Interviewer: The target is ubiquitin from Sporosarcina: MYVEVTIDVKKYGAEEFDLRLSDLHTLKKLIDIAWQVRSISEKQREGHWIRVVNKNKAYPGYLTLAECGITTGDRVEVM

The starting antibody Fv, numbered sequentially along each chain, is: VH: EVQLVESGGGLVQPGGSLRLSCAASGFTFSNFFAHWVRQAPGKGLEWVASIIDIEKEESYADSVKGRFTISADTSKNTAYLQMNSLRAEDTAVYYCARIEFTIIGDFLILYPDKYYWGQGTLVTVSS VL: DIQMTQSPSSLSASVGDRVTITCRASQSNRNTLAWYQQKPGKAPKLLIYSTDKLQSGVPSRFSGSRSGTDFTLTISSLQPEDFATYYCQQRFATAWTFGQGTKVEIK

Folding the sequences together gives this model.
Amino acid sequence: MYVEVTIDVKKYGAEEFDLRLSDLHTLKKLIDIAWQVRSISEKQREGHWIRVVNKNKAYPGYLTLAECGITTGDRVEVM
Amino acid sequence: EVQLVESGGGLVQPGGSLRLSCAASGFTFSNFFAHWVRQAPGKGLEWVASIIDIEKEESYADSVKGRFTISADTSKNTAYLQMNSLRAEDTAVYYCARIEFTIIGDFLILYPDKYYWGQGTLVTVSS
Amino acid sequence: DIQMTQSPSSLSASVGDRVTITCRASQSNRNTLAWYQQKPGKAPKLLIYSTDKLQSGVPSRFSGSRSGTDFTLTISSLQPEDFATYYCQQRFATAWTFGQGTKVEIK
């Protein structure tokens, strides 16, 4: 299923953006795309954690968006 | 500046068909994420259908499922709404709307502040 | 399966008044809500996107906010050009849902 999410990368000095993707992708893949889109040069942090801001829950990068219950309209912060 | 121009509206009898077109002017977009929204006289806005052509995804409001088909022709930078089995309650101004996006692999970068709307085309379904 | 209940359906106000319009979503804490302004014979115009972000070129007297499932459009000091109909809109995947609209009229 495709979902539309807001990607918060402010901890890395980059503007947020909206992304539409399959929820079968891992959070690690989502982070890889954020690094590409925003040309982030800082190394990704170990574990590739994502916090779902509107639910205040964090998940490691090996999980899929579907496994985390991430749905359209969620805001996700790269930790 | 991108402008969307709807065409194909007119007067049609119940049970008839029309095909609406939504063409971009000024620029050619390589892919479509487009919507049709209608507004009956004196009524509010009602979403009708959406297409994301690269994902081969189409969606429809329950009120039009099985009767309307949305499609896109990227070579003509045009989206279409084929309307069959028309009813009086389909009488409305039909607007086309499109969101700007970019593609990376199978991911879409969306710009929710960059929607473009046409000025609408009137469809009247009457005996 | 998203429903939007917009209120009021109409209101009368004077230039300079503070106006608030509310949309209640049947589901929850999503950040996809937009506010549109529509004048007769014209296409809808985007005012607020992603709940509270002001569209470029829209006057700062317009603002959006949220409390739970209640979303609010505020016009801090109504101007003559603001007499129009306002719609909230939310996305669920590719499907859109509009509120019923609020007509803002001269008192």
């Amino acid at each position: 299923m495709y979902v539309e999410v807001t990607i918060d990368v402010k901890k890395y000095g980059a503007e947020e953006f909206d992304l539409r993707l399959s929820d079968l992708h891992t959070l690690k893949k989502l982070i890889d795309i954020a690094w590409q889109v925003r040309s982030i040069s800082e190394k990704q942090r170990e574990g590739h954690w994502i916090r779902v801001v509107n639910k205040n829950k964090a998940y490691p990068g090996y999980l899929t968006l579907a496994e985390c219950g991430i749905t359209t309209g969620d805001r996700v912060e790269v930790m | 500046e991108v402008q969307l121009v709807e065409s194909g509206g007119g007067l049609v009898q119940p049970g008839g068909s029309l095909r609406l077109s939504c063409a971009a002017s000024g620029f050619t977009f390589s892919n479509f994420f487009a919507h049709w929204v209608r507004q009956a006289p004196g009524k509010g806005l009602e979403w009708v259908a959406s297409i994301i052509d690269i994902e081969k995804e189409e969606s429809y409001a329950d009120s039009v499922k099985g009767r309307f088909t949305i499609s896109a022709d990227t070579s003509k930078n045009t989206a279409y709404l084929q309307m069959n089995s028309l009813r009086a309650e389909d009488t409305a101004v039909y607007y086309c709307a499109r969101i700007e996006f970019t593609i990376i692999g199978d991911f879409l970068i969306l710009y929710p502040d960059k929607y473009y709307w046409g000025q609408g085309t009137l469809v009247t379904v009457s005996s | 399966d998203i429903q939007m209940t917009q209120s009021p359906s109409s209101l009368s106000a004077s230039v300079g008044d503070r106006v608030t319009i509310t949309c209640r979503a049947s589901q929850s804490n999503r950040n996809t809500l937009a506010w549109y302004q529509q004048k007769p014979g014209k296409a809808p115009k985007l005012l607020i996107y992603s709940t509270d972000k002001l569209q470029s070129g829209v006057p700062s007297r317009f603002s959006g906010s949220r409390s739970g499932t209640d979303f609010t459009l505020t016009i801090s000091s109504l101007q003559p050009e603001d007499f129009a109909t306002y719609y909230c809109q939310q996305r669920f995947a590719t499907a859109w849902t509009f509120g019923q609209g609020t007509k803002v009229e001269i008192k």

How does it sit?

Designer: Heavy CDR-H3 pairs backbones with the target's strand at D18 and R20 and reaches the helix around I33. Heavy E55 and light K53 and R91 form salt bridges with target R20, E16 and E4, respectively. Residues without a chain name belong to the target. All structures and binding outcomes here are predictions, not measurements.

Interviewer: Would heavy F107I+L109 changes, specifically F107I+I109L, make a stronger or weaker candidate?

Designer: Stronger, by prediction, so this becomes the parent sequence. Heavy I107 keeps phenylalanine's contacts with L19, L21, H25, K29 and I33, while heavy L109 adds L19 to F17 and V37. Aliphatic side chains seem to suit this largely hydrophobic patch, though neither mutation is isolated.

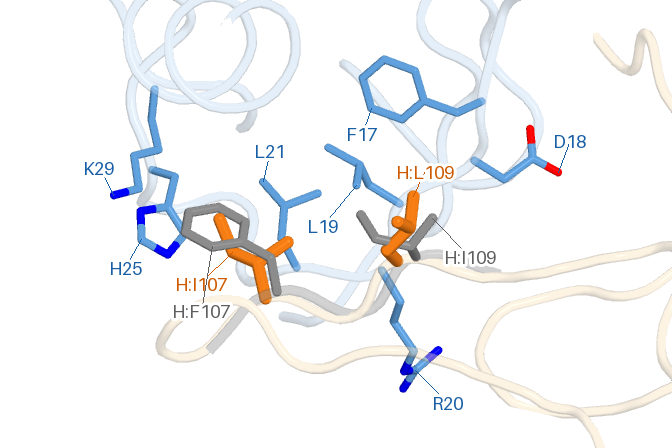
Heavy F107I+I109L near target F17, L19 and L21, with old side chains gray, new ones orange and target residues blue. Dashes in these pictures mark polar contacts in a single prediction; the text goes by what most predictions agree on, which may be fewer bonds.

Interviewer: Should I worry about heavy I52V+L108F+L110D?

Designer: Yes, predicted binding falls sharply. Heavy D110 puts negative charge beside E4 and D18, where leucine packed, so repulsion is plausible. Heavy V52 hardly reaches R20, although heavy F108 adds contact with Y2.

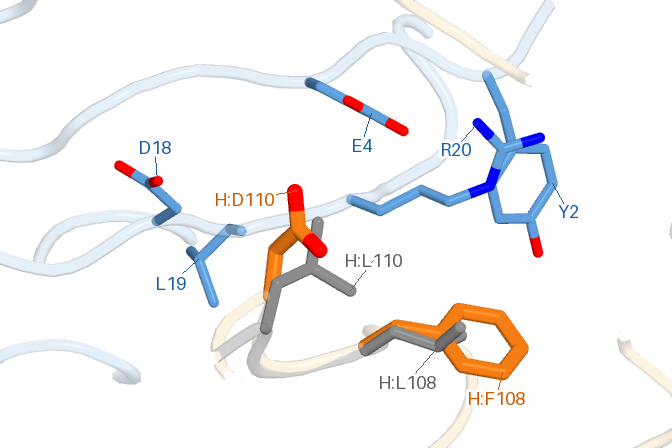
Heavy L108F+L110D near target Y2, E4, D18 and R20.

Interviewer: Heavy F33Y+Y111F with light A93G: keep or toss?

Designer: Keep; predicted binding improves, making this the parent sequence. Heavy F33 only grazed E4, whereas tyrosine packs against it and donates a hydrogen bond. That may explain the gain, since heavy 111 and light 93 contribute little contact before or after.

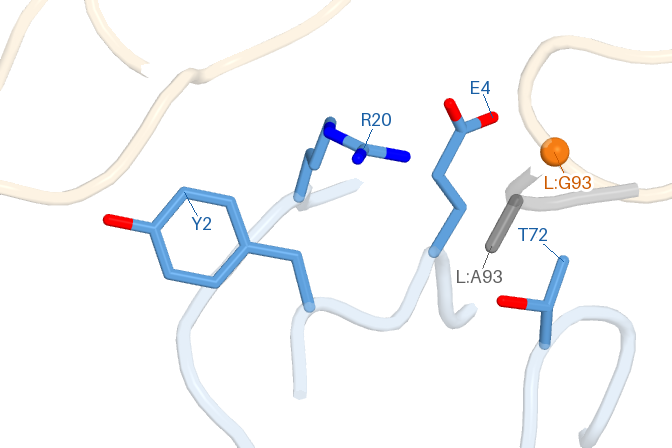
Light A93G near target E4, R20 and T72.

Interviewer: Is heavy L110F with light T32P stronger or weaker?

Designer: Much weaker, the prediction says. Heavy F110 keeps the backbone bond to D18 but trades E4 for L19, and light P32 loses a faint touch on G73. Light K53 loses its E16 bridge and nears the positive K10, suggesting the bulky ring shifts the fit.

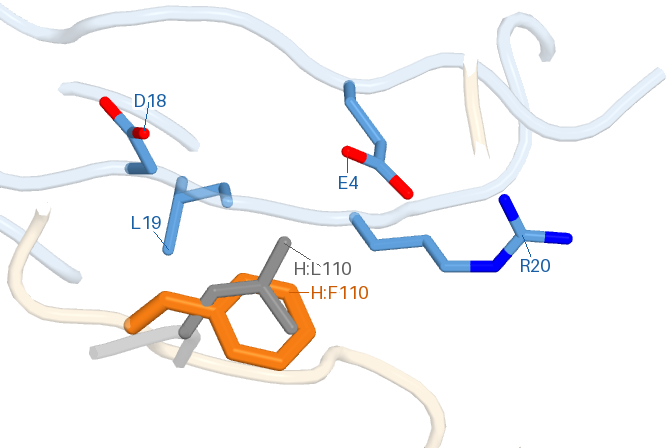
Heavy L110F near target E4, D18, L19 and R20.

Interviewer: Could heavy L110F+P112H wreck binding?

Designer: Yes, a large drop is expected. Heavy H112 hydrogen-bonds to D18, where proline simply packed, and reaches E16. But heavy F110 leaves E4, and heavy Y33 loses its hydrogen bond there, perhaps outweighing the additions.

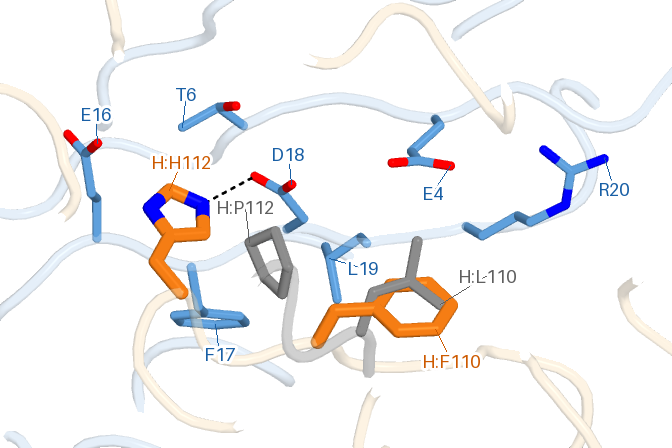
Heavy L110F+P112H near target E4, E16 and D18.

Interviewer: Keep or toss heavy L109T+L110I?

Designer: Toss; modelled binding is far worse. Heavy T109 retains leucine's neighbors but brings a hydroxyl into a greasy patch, probably at a cost. Heavy I110 lets go of R20, and the heavy Y33 hydrogen bond and light K53 bridge disappear.

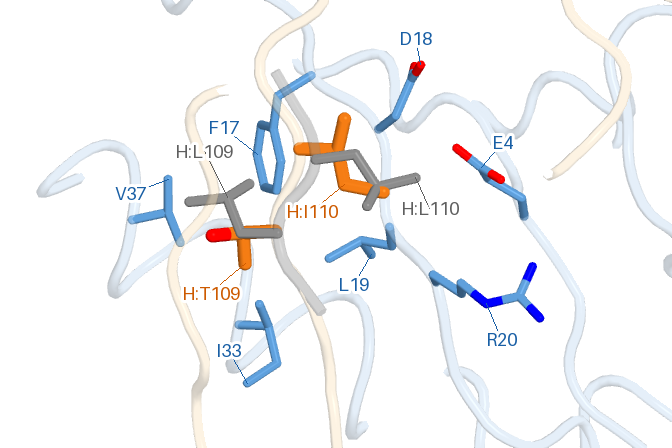
Heavy L109T+L110I near target F17, D18, L19 and V37.

Interviewer: Would heavy L110I with light R30Y be stronger or weaker?

Designer: Neither; it is predicted to be about equivalent, so the parent sequence stays. Heavy I110 again loses R20 while holding E4 and D18. Light Y30 exchanges arginine's contacts with T72 and G73 for N54. Isoleucine seems tolerable, which casts suspicion on heavy T109 last round.

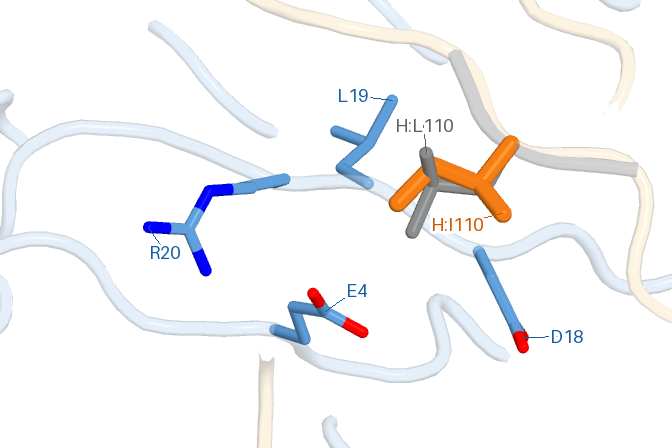
Heavy L110I near target E4, D18 and R20.

Interviewer: Is heavy I52N with light T94R cause for concern?

Designer: Yes, binding is predicted to worsen. Heavy N52 gives up most of isoleucine's packing on R20, and heavy L108 loses its packing there too. Light R94 replaces a glancing threonine with positive charge near R20, probably repelling it.

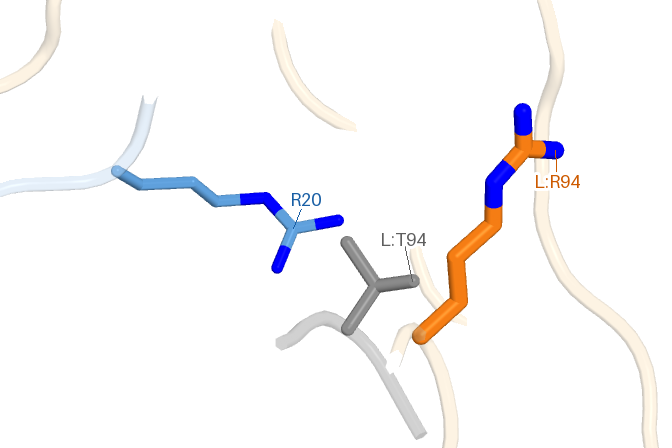
Light T94R near target R20, with the old binder overlaid on the new pose.

Interviewer: Heavy I107L+L110A with light G93Y: keep or toss?

Designer: Toss; the computed loss is large. Heavy L107 drops K29, and heavy A110 loses its backbone bond and nearly all packing, presumably being too small. Light Y93 makes new contacts with E4, D18 and R20, but heavy Y33 and light R91 lose their bonds to E4.

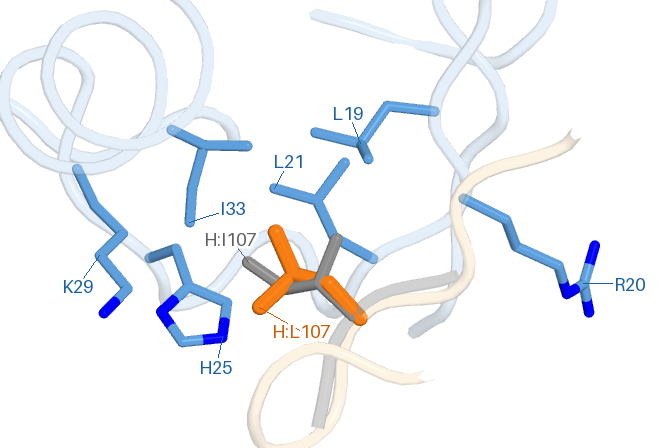
Heavy I107L near target L19, L21, K29 and I33.

Interviewer: Stronger or weaker with heavy I52L and light R30F+T94H?

Designer: Weaker, according to the prediction. Heavy L52 still packs on R20, light H94 gains a hydrogen bond to it, and light F30 loses the bond to T72's backbone. These contacts don't clearly explain the decline.

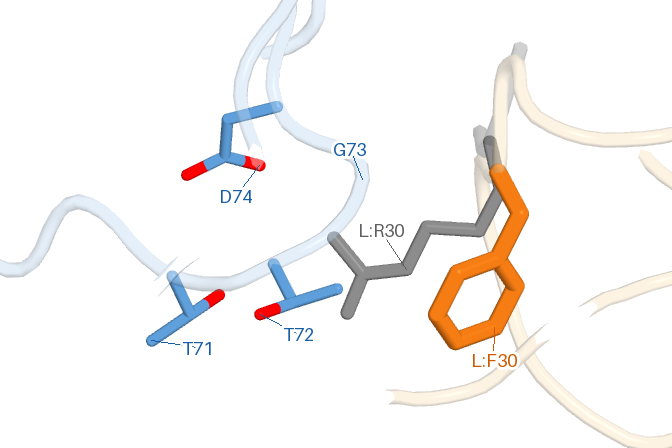
Light R30F near target T72, G73 and D74.

Interviewer: Should heavy L110F with light R30S worry me?

Designer: Yes, predicted binding is far worse. Light S30 loses the T72 bond. Heavy F110 keeps leucine's contacts and adds L19, yet light K53 again leaves E16 and approaches K10. Phenylalanine has now accompanied steep losses with different partners, suggesting it fits poorly even when well contacted.

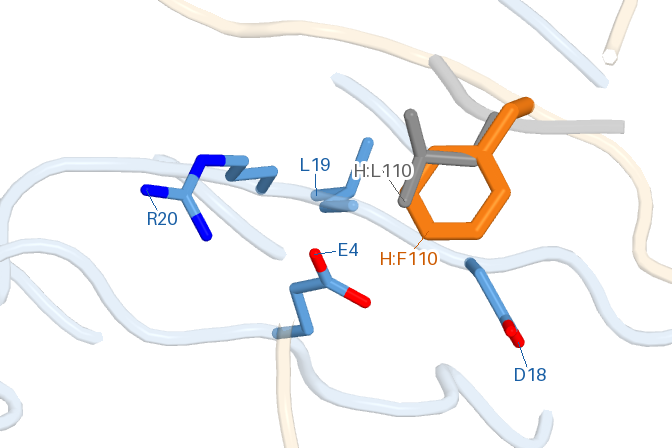
Heavy L110F beside target E4, D18, L19 and R20.

Interviewer: Keep or toss light T32P+F92L?

Designer: Either; predicted binding hardly moves, and the parent sequence stands. Light P32 gives up a marginal contact with G73, while light L92 skims T72 as phenylalanine did. This points further toward heavy F110 as the trouble when it accompanied light P32.

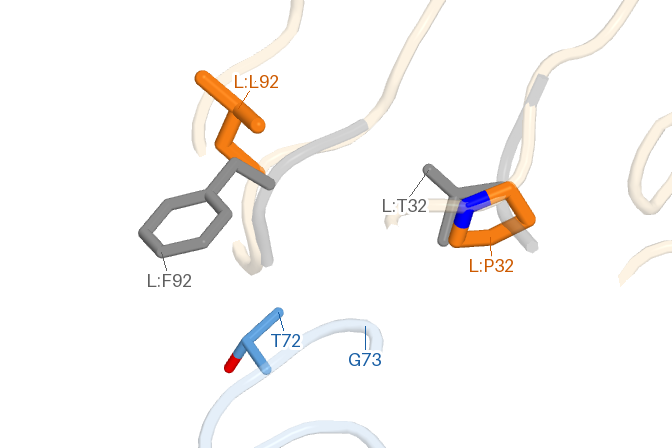
Light T32P+F92L near target T72 and G73.

Interviewer: Does heavy L108R+L109P+P112E look stronger or weaker?

Designer: Far weaker, as modelled. Heavy R108 keeps leucine's contacts with R20, heavy P109 loses F17, and heavy E112 leaves D18. Proline may distort the paired strand, and glutamate is an unlikely partner for an acidic neighbor, but the blame can't be divided.

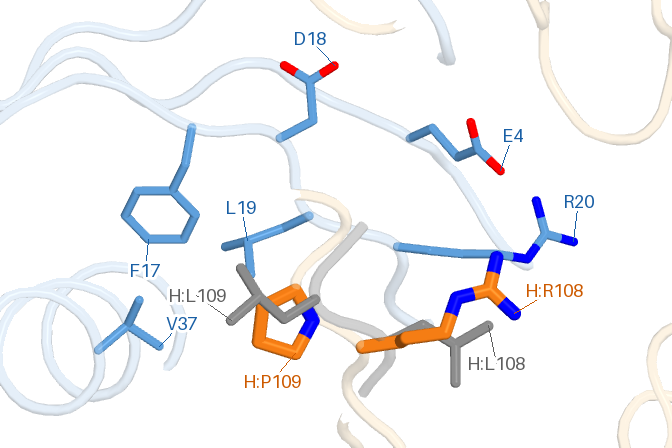
Heavy L108R+L109P near target F17, L19, R20 and V37.

Interviewer: Might heavy Y33S+E55F with light K53R damage binding?

Designer: Yes, severely, the prediction suggests. Heavy S33 no longer reaches E4, and heavy F55 forfeits the R20 salt bridge and most packing on Y2. Light R53 preserves the E16 bridge, so the heavy mutations look likelier causes, even though heavy E57 picks up R20.

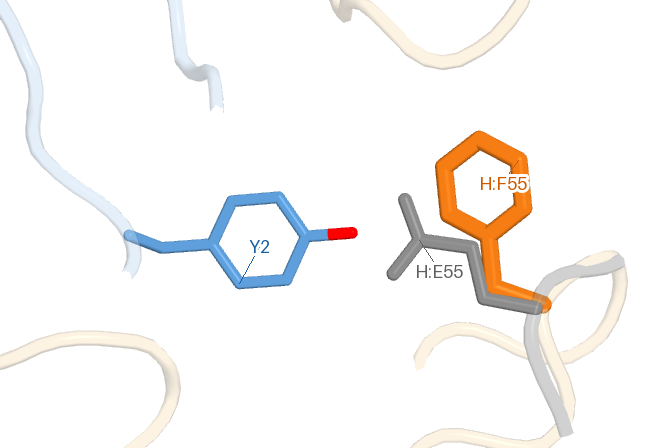
Heavy E55F near target Y2, with the old binder overlaid on the new pose.

Interviewer: Heavy L110S+P112L with light R30Q: keep or toss?

Designer: Toss; expected binding drops steeply. Heavy S110 keeps the backbone bond but none of leucine's packing, heavy L112 leaves D18, and light Q30 loses T72. Heavy Y33's hydrogen bond also goes. Backbone pairing alone appears insufficient.

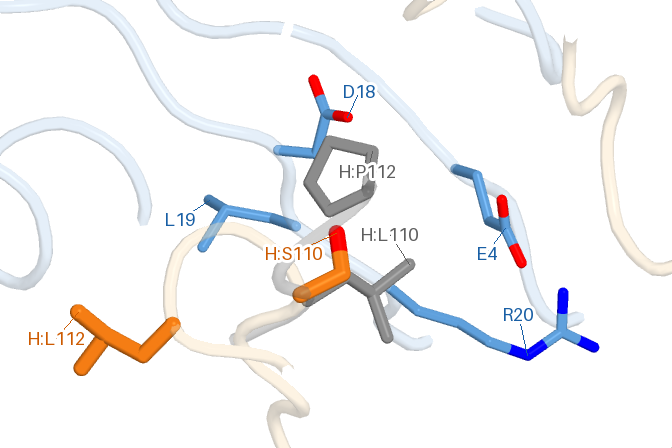
Heavy L110S+P112L near target E4, D18 and R20.

Interviewer: Is heavy K114E with light R30G stronger or weaker?

Designer: Neither, by prediction, so it isn't carried forward. Heavy 114 has no lasting target contact with either charge. Light G30 loses the T72 bond and only brushes G73, suggesting that arginine is dispensable.

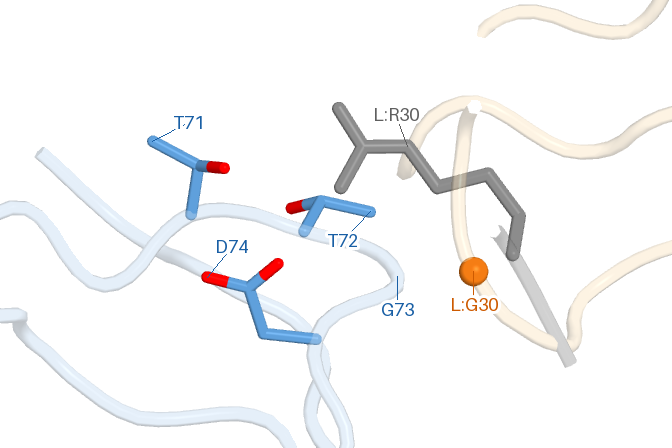
Light R30G near target T72, G73 and D74.

Interviewer: Should I be uneasy about heavy Y33L+I107D+L110I?

Designer: Yes, the predicted decline is large. Heavy D107 hydrogen-bonds to H25 as heavy D106 loses that bond, and it abandons L19, K29 and I33. Charge probably suits this patch poorly. Heavy L33 and I110 both lose contact with E4.

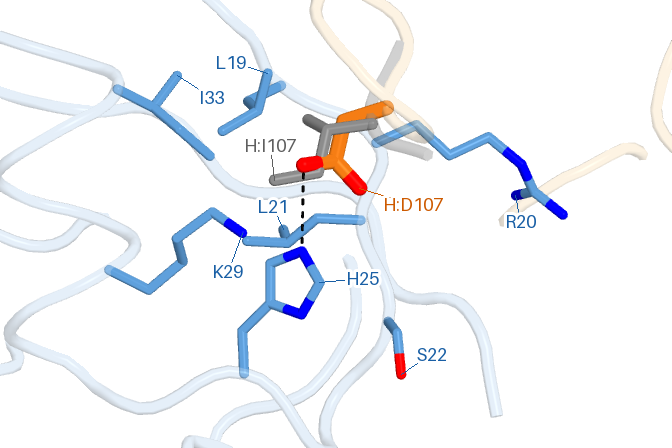
Heavy I107D near target L19, L21, H25 and I33.

Interviewer: Which design comes out best?

Designer: The one carrying heavy F33Y+F107I+I109L+Y111F and light A93G, predicted to bind better than the start through a confidently modelled interface: VH: EVQLVESGGGLVQPGGSLRLSCAASGFTFSNFYAHWVRQAPGKGLEWVASIIDIEKEESYADSVKGRFTISADTSKNTAYLQMNSLRAEDTAVYYCARIEFTIIGDILLLFPDKYYWGQGTLVTVSS VL: DIQMTQSPSSLSASVGDRVTITCRASQSNRNTLAWYQQKPGKAPKLLIYSTDKLQSGVPSRFSGSRSGTDFTLTISSLQPEDFATYYCQQRFGTAWTFGQGTKVEIK

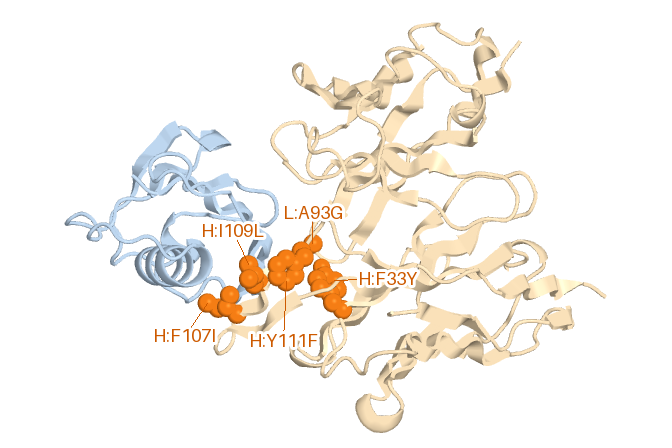
The final complex, target pale blue and binder pale orange, with side chains that differ from the start as orange spheres.

Interviewer: What does this target want from a binder?

Designer: The predictions favor a CDR-H3 whose backbone pairs with D18 and R20 through heavy 110 and 108. They favor isoleucine at heavy 107 and leucine at heavy 109 against the hydrophobic patch, and a medium aliphatic side chain, leucine or possibly isoleucine, at heavy 110.

Around that core, the best design sets heavy Y33 and light R91 against E4, heavy I52 and E55 against R20, heavy P112 against D18, and light K53 against E16. Light 30, 32 and 92 and heavy 114 seem more forgiving.

The predictions argue against aromatic, tiny or acidic residues at heavy 110, polar residues at heavy 107 or 109, proline at heavy 109, and added positive charge beside R20. Since every round combines mutations, these individual preferences remain inferences.